The target is a VRR-NUC domain-containing protein from Pseudomonadota.

Target sequence: MRESKIEAYLVQRVKALGGEVRKVKWIGRNSAPDRIVMLPDNTFWAELKATGEKPTAAQIREHKRMRDMGQRVEVIDSIERIEELLG

Starting nanobody, numbered sequentially along its chain: QVQLQESGGGLVQAGGSLRLSCAASGSISDDTNLGWYRQAPGKLRELVAAIAFLDIPVYADSVKGRFTISRDNAKNTVYLQMNSLKAEDTAVYYCNALTVENDDLRDYWGQGTQVTVSS

In silico complex, binder last:
């Protein structure tokens, strides 16, 4: 399944829960997660991948830095993963 | 470019039903997700229902069990069957297309159709 289809499902699913999603890009830095997901009681950063694809080494390093600062970073490569996170 | 034309709105008594239609034209692909949002006066626009690829529907909690979204791919048309209508369903209903352009997601909107539920 292509990344863009998984991403569109995430956006629509979050909006159905009354949440907000924003595209993320670091200024002057690489490997930002693709989206931030904001729900009233649950905020996390989402790295979207096509089915079976993994984050790059640079992305893994950035995600670790973010998690070390208490941020929740989720790698999402399936519809099933989205339902686990939001369901 | 995606163009969307809604129809089927109107005045209905509480407990009644309406069926909305939205015909989509332009750059439509199997990556295009169609759906319905609504906006009541003084409120933010909210998602009502959407249908993803492989006909997987998404609904707002407030409409589950009462509203059904469906898609006719041959006509590039999405439908919203609204049953057991309540006063709080009164809003302008907008058709939406969420499609991929230049590796990003883009929304397109219809002009809206008024749904008014009287008690």
């Amino acid at each position: 399944m292509r990344e863009s289809k998984i991403e569109a499902y995430l956006v629509q699913r979050v909006k159905a829960l009354g949440g907000e999603v924003r595209k993320v890009k670091w200024i002057g830095r690489n490997s930002a997660p693709d989206r931030i997901v904001m729900l009233p009681d649950n905020t996390f950063w989402a790295e979207l991948k096509a089915t079976g694809e993994k984050p790059t080494a640079a992305q893994i390093r950035e995600h670790k830095r973010m998690r070390d600062m208490g941020q929740r970073v989720e790698v999402i490569d399936s519809i099933e993963r989205i339902e686990e996170l939001l369901g | 470019q995606v163009q969307l034309q809604e129809s089927g709105g109107g005045l209905v008594q509480a407990g009644g039903s309406l069926r909305l239609s939205c015909a989509a034209s332009g750059s439509i692909s199997d990556d295009t997700n169609l759906g319905w949002y609504r906006q009541a006066p003084g409120k933010l626009r909210e998602l009502v229902a959407a249908i993803a690829f492989l006909d997987i529907p998404v609904y707002a909690d407030s409409v589950k069990g009462r509203f059904t979204i469906s898609r006719d791919n041959a006509k590039n048309t999405v439908y919203l069957q609204m049953n057991s209508l309540k006063a709080e369903d009164t809003a302008v209903y907008y058709c939406n297309a969420l499609t991929v352009e230049n590796d990003d997601l883009r929304d397109y909107w219809g002009q809206g159709t008024q749904v008014t539920v009287s008690s």

Every structure and binding outcome here is a computed prediction, not a measurement.

What happens when the binder takes the replacements D31N, F53I, L98E and V100F? Computed binding falls sharply. N31 lacks the charge that pairs D31 with target K5, and E98 puts a charge where leucine rests against target A8 and Q12. Either could hurt, but the variant has no reliable pose to confirm it.

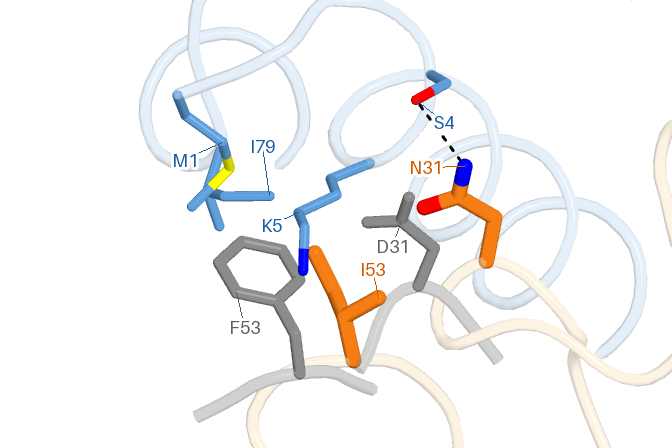
D31N and F53I are shown near target M1, K5 and I79, with old side chains gray, new ones orange and target residues blue. Dashes in these pictures mark polar contacts in a single prediction; the text counts only contacts that most of the models share.

How do D31P, A52P, F53Y and L105F fare? The modelled interaction gets weaker. The charge facing target K5 is again removed, and the prolines may strain their loops, including where binder A52 meets target Y9. The new contacts are uncertain.

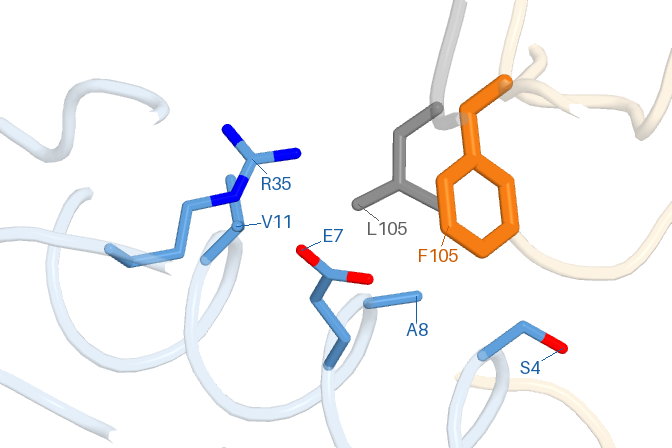
L105F is laid onto the earlier design's pose, near target E7, A8 and V11.

What about A50V with L105I? Computed binding goes down. Binder A50 lies against target Q12, and binder L105 against target E7 and A8. Both new side chains branch close to the backbone and may fit poorly, though no dependable pose shows this.

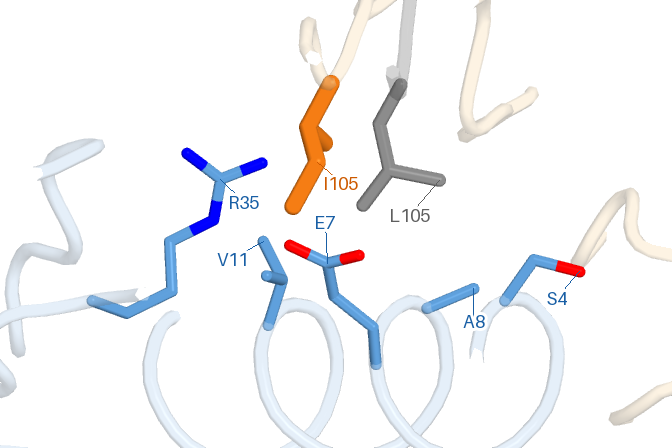
L105I appears beside target E7, A8 and V11.

What follows from D30A and A50S? This step weakens the modelled interaction. Binder D30 only grazes target K5, but its charge may still help, while serine adds polarity beside target Q12. With the binder's placement uncertain, the cause stays open.

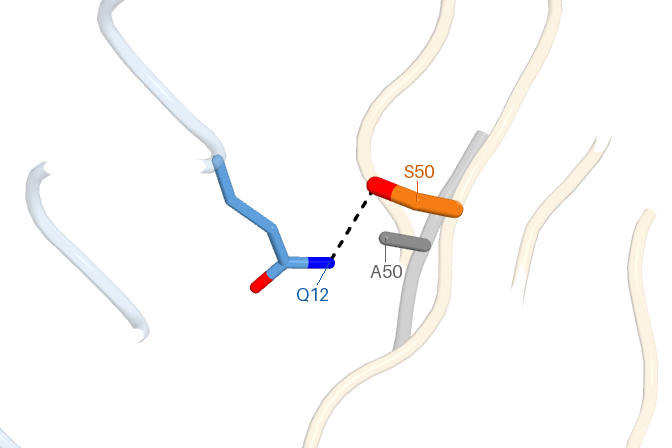
A50S is shown with target Q12.

How does the design respond to F53H, I56L and V58T, all in CDR2? Computed binding drops. In the working design, F53 covers target M1, K5 and I79, I56 meets target Y9, and V58 meets target Y9 and R13. Histidine and threonine may be too polar for this packing, although their contacts cannot be assigned.

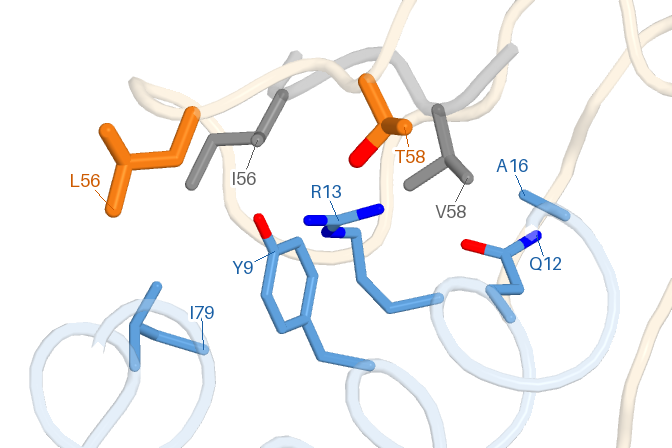
V58T and I56L are drawn near target Y9, R13 and I79.

What do D30E, V58A and L105F do together? The modelled interaction becomes much weaker. Alanine offers target Y9 and R13 less surface than valine, and phenylalanine may crowd target E7 and A8. Both are inferences from the old contacts, since the new pose is unreliable.

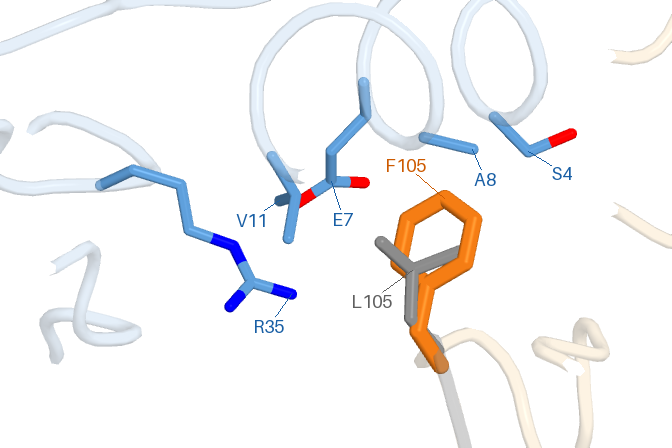
L105F is overlaid on the earlier design's pose, with target E7, A8 and R35.

And V58I with D104E? Computed binding rises greatly, and both replacements enter the working design. In CDR2, I58 keeps valine's contacts with target Y9 and R13 and also reaches Q12, plausibly filling space along the helix. In CDR3, E104 retains a salt bridge to target K23 but loses the packing against it and the bridge to target R35. The contacts point toward I58, but this step does not separate the two.

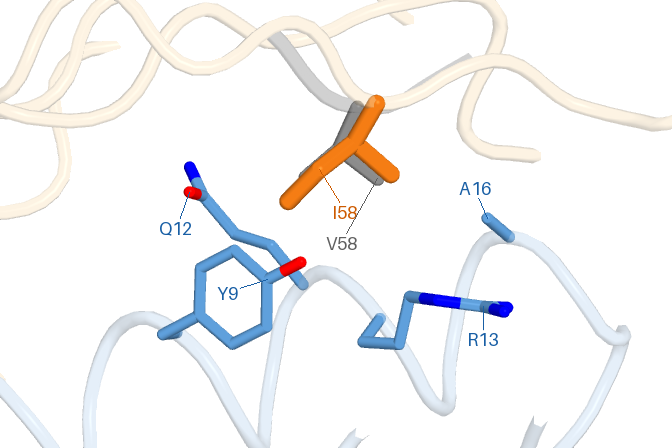
V58I is shown among target Y9, Q12, R13 and A16.

What is the effect of L54E and L98F? The modelled interaction weakens greatly. Binder L54 only brushes target M1, whereas binder L98 sits against target A8 and Q12. A rigid ring may be hard to accommodate in this version of CDR3, but no trustworthy pose emerges.

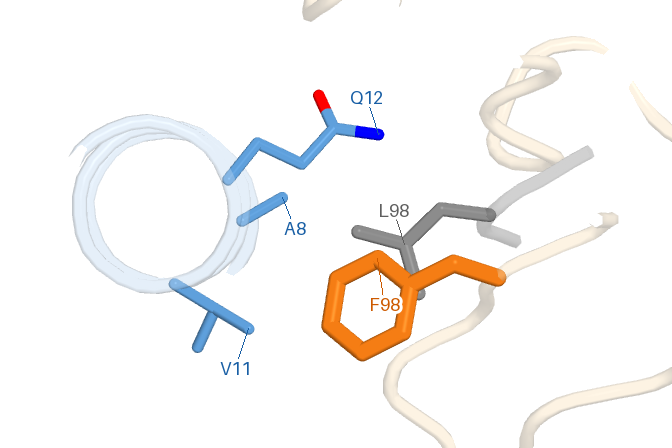
L98F appears with target A8, V11 and Q12.

What if L54E and L98F come with V100I and D103G? Computed binding goes up, and all four are carried forward. Binder F98 adds target V11 to leucine's contacts, and position 100 shifts from target S4 to E7 and A8. Binder G103 makes a backbone hydrogen bond to target R35, where aspartate has no lasting contact; binder E54 finds no stable partner.

Comparison with the previous step shows that V100I, D103G or both turn the loss into a gain. Perhaps glycine's flexibility or isoleucine's extra bulk lets CDR3 seat the ring.

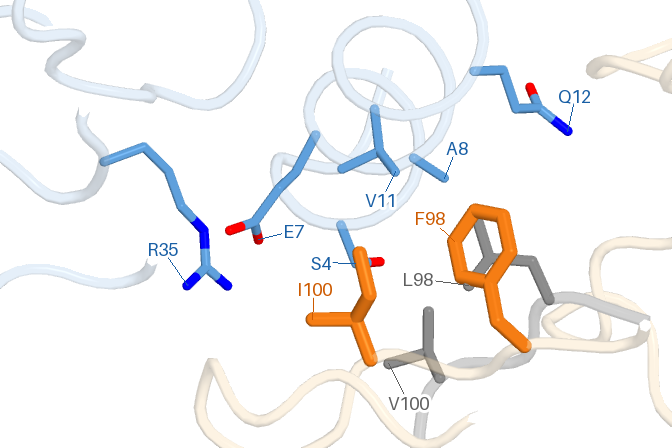
L98F and V100I are shown with target S4, E7, A8, V11 and Q12.

Where do A52T, D55G and L105E lead? The modelled interaction gets stronger, and this becomes the working design. Binder position 105 trades packing against target V11 for salt bridges with target K15 and R35, a plausible source of the gain. In CDR2, T52 only skims target Y9, which alanine rests against, and position 55 makes no persistent contact before or after.

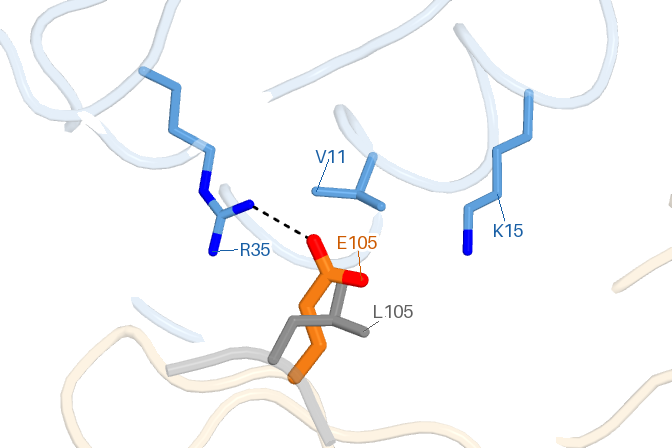
L105E is drawn with target V11, K15 and R35.

What comes of D31S and Y59F? Computed binding stays about level, and the working design is kept. In CDR1, serine turns a salt bridge with target R2 into a hydrogen bond and still leans on target K5. Either ring at binder position 59 scarcely reaches target A16. Binder E105 loses its bridge to target K15, suggesting that this pairing is not essential.

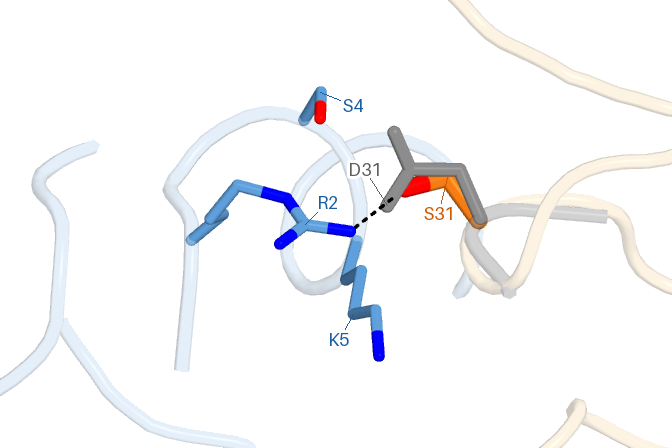
D31S appears near target R2, S4 and K5.

How about D30E, E54N and G103V? The modelled interaction gets weaker. Binder E30 holds on to target K5 but loses aspartate's bridge to R2. Binder E54, which pairs with target K5 in the working design, gives way to an asparagine with no stable partner. Binder V103 touches target K23 in place of glycine's backbone bond to R35. Any of these polar losses could contribute.

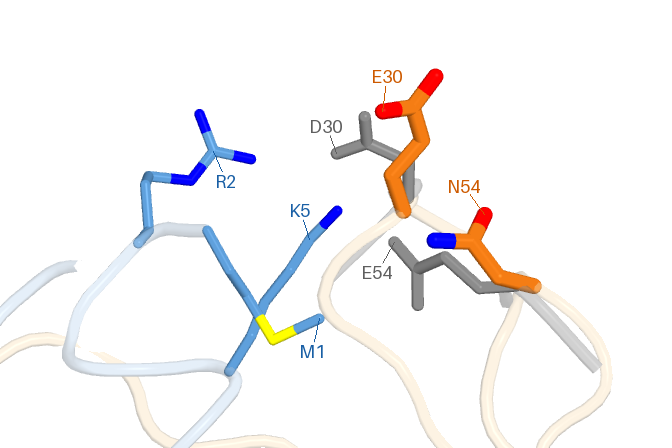
D30E and E54N are shown beside target M1, R2 and K5.

What results from I56L, I100L and G103L? Computed binding declines. Binder position 56 moves from target Y9 to I79, while binder L100 still meets target E7 and A8. Leucine at 103, like valine, exchanges the bond to target R35 for contact with K23. The repeat suggests that glycine suits this loop position, though neither step isolates it.

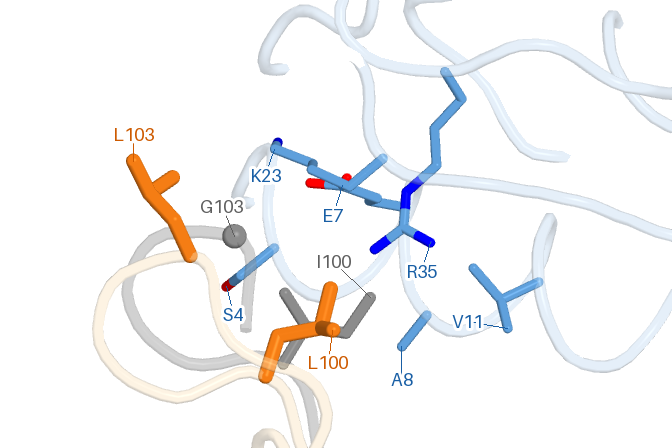
I100L and G103L are drawn with target E7, A8, K23 and R35.

How does the pair D31L and F98L perform? It makes the modelled interaction far weaker. Binder L31 rests on target S4 and K5 but cannot form the salt bridge to R2. Binder L98 touches target K15 instead of the A8, V11 and Q12 patch, and neighboring contacts rearrange. The ring may now help position the binder, although the lost charge could matter too.

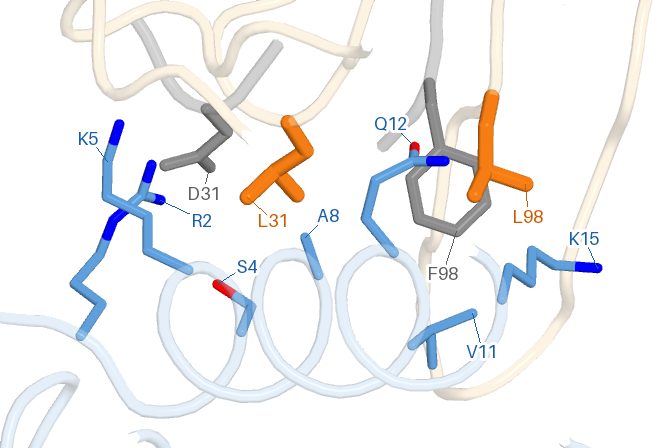
D31L and F98L appear with target R2, K5, A8, V11, Q12 and K15.

What happens with N96S, F98W, I100L and E105P in CDR3? Computed binding goes down steeply. Tryptophan may be too large for phenylalanine's place on target A8, V11 and Q12. Proline restricts the backbone and removes the charge facing target K15 and R35. The pose is too uncertain to test either idea.

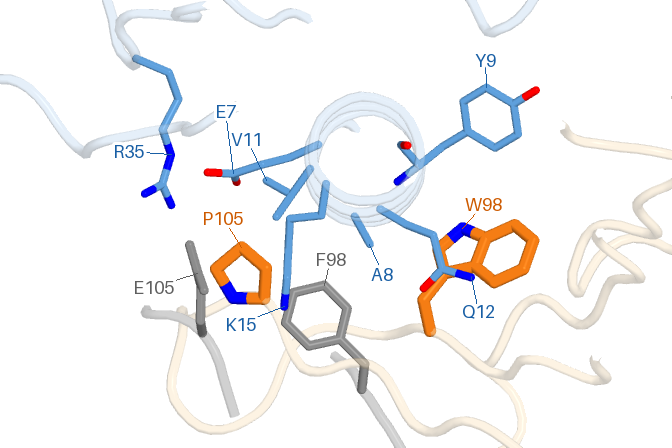
F98W and E105P are shown near target A8, V11, Q12, K15 and R35.

And with A50S, F98M, I100L and N102M? The modelled interaction is much weaker. In the binder, M98 and L100 keep their predecessors' partners, S50 gains a hydrogen bond to target Q12, and position 102 stays unengaged. Links from binder D31 to target R2 and from binder N33 to target Q12 disappear. Flexible methionine may pack less well than a ring, but the contacts do not fully explain so large a drop.

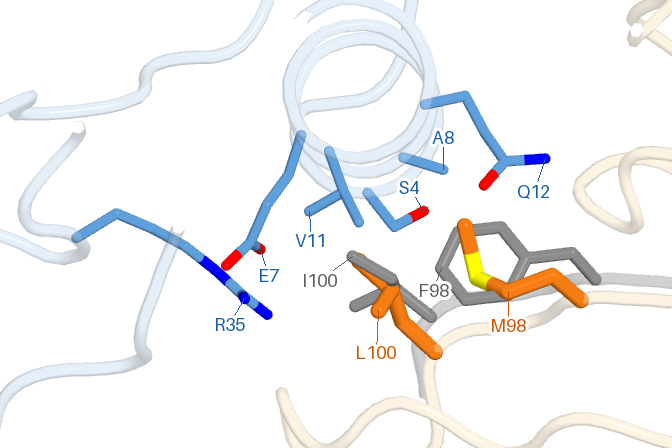
I100L and F98M are drawn beside target E7, A8, V11 and Q12.

What do N33W, N96F, F98Q and E105Y bring? Computed binding falls a long way. The side chain that hydrogen-bonds to target Q12, the ring on target A8 and V11, and the acid facing target K15 and R35 are all replaced. The new aromatics may also crowd the helix, but the binder cannot be placed reliably.

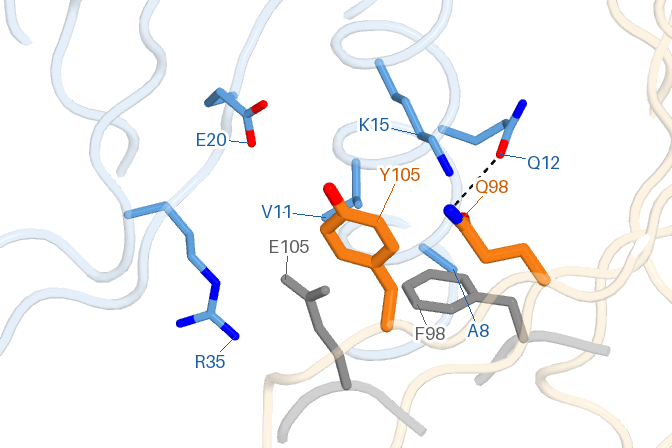
E105Y and F98Q appear with target A8, V11, Q12, K15 and R35.

How do A50T and E105M turn out? The modelled interaction weakens sharply. Binder T50 hydrogen-bonds to target Q12, which alanine now hardly reaches. Binder M105 lies against target V21 and R22, giving up the salt bridges to K15 and R35, and framework L47 loses contact with target K15. The missing charge is a likely cause, though threonine may share the blame.

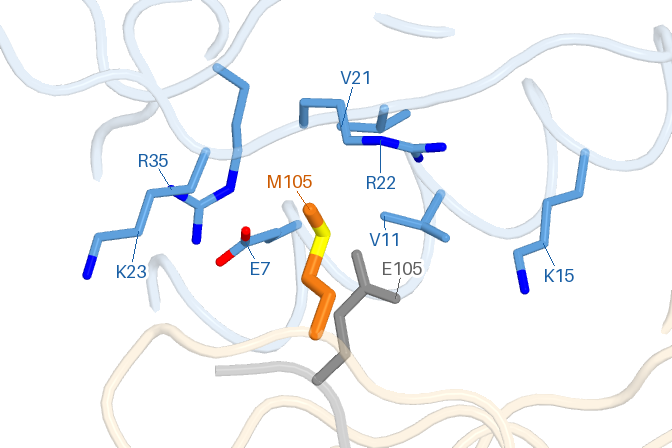
E105M is shown with target K15, V21, R22 and R35.

The best design overall carries A52T, L54E, D55G, V58I, L98F, V100I, D103G, D104E and L105E, and its predicted binding is far stronger than that of the start.

Final sequence: QVQLQESGGGLVQAGGSLRLSCAASGSISDDTNLGWYRQAPGKLRELVAAITFEGIPIYADSVKGRFTISRDNAKNTVYLQMNSLKAEDTAVYYCNAFTIENGEERDYWGQGTQVTVSS

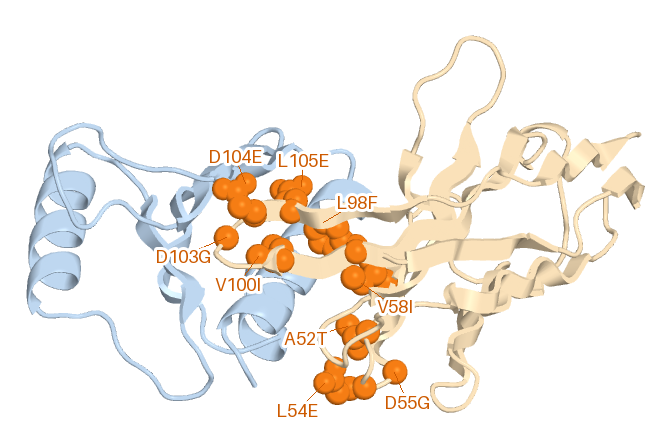
The whole final complex is shown with the target pale blue, the binder pale orange and side chains that differ from the start as orange spheres.

The predictions favor a binder that lays closely fitting hydrophobic side chains along the target helix from E7 to A16. Binder I56 and I58 meet target Y9, binder F98 covers target A8, V11 and Q12, and binder I100 meets target E7 and A8. Framework L47 rests on target Q12, K15 and A16, while binder N33 hydrogen-bonds to target Q12.

Around this core, they favor acids facing the target's positive charges: binder D30, D31 and E54 toward target R2 and K5, and binder E105 toward target K15 and R35. Serine appears tolerated at binder position 31, and glycine at 103 offers its backbone to target R35.

The predictions discourage removing the charge from binder E105, putting a bulky side chain at 103, replacing A50, or exchanging F98 once I100 and G103 accompany it. These replacements all come in combinations, so each preference is an inference that may depend on its neighbors.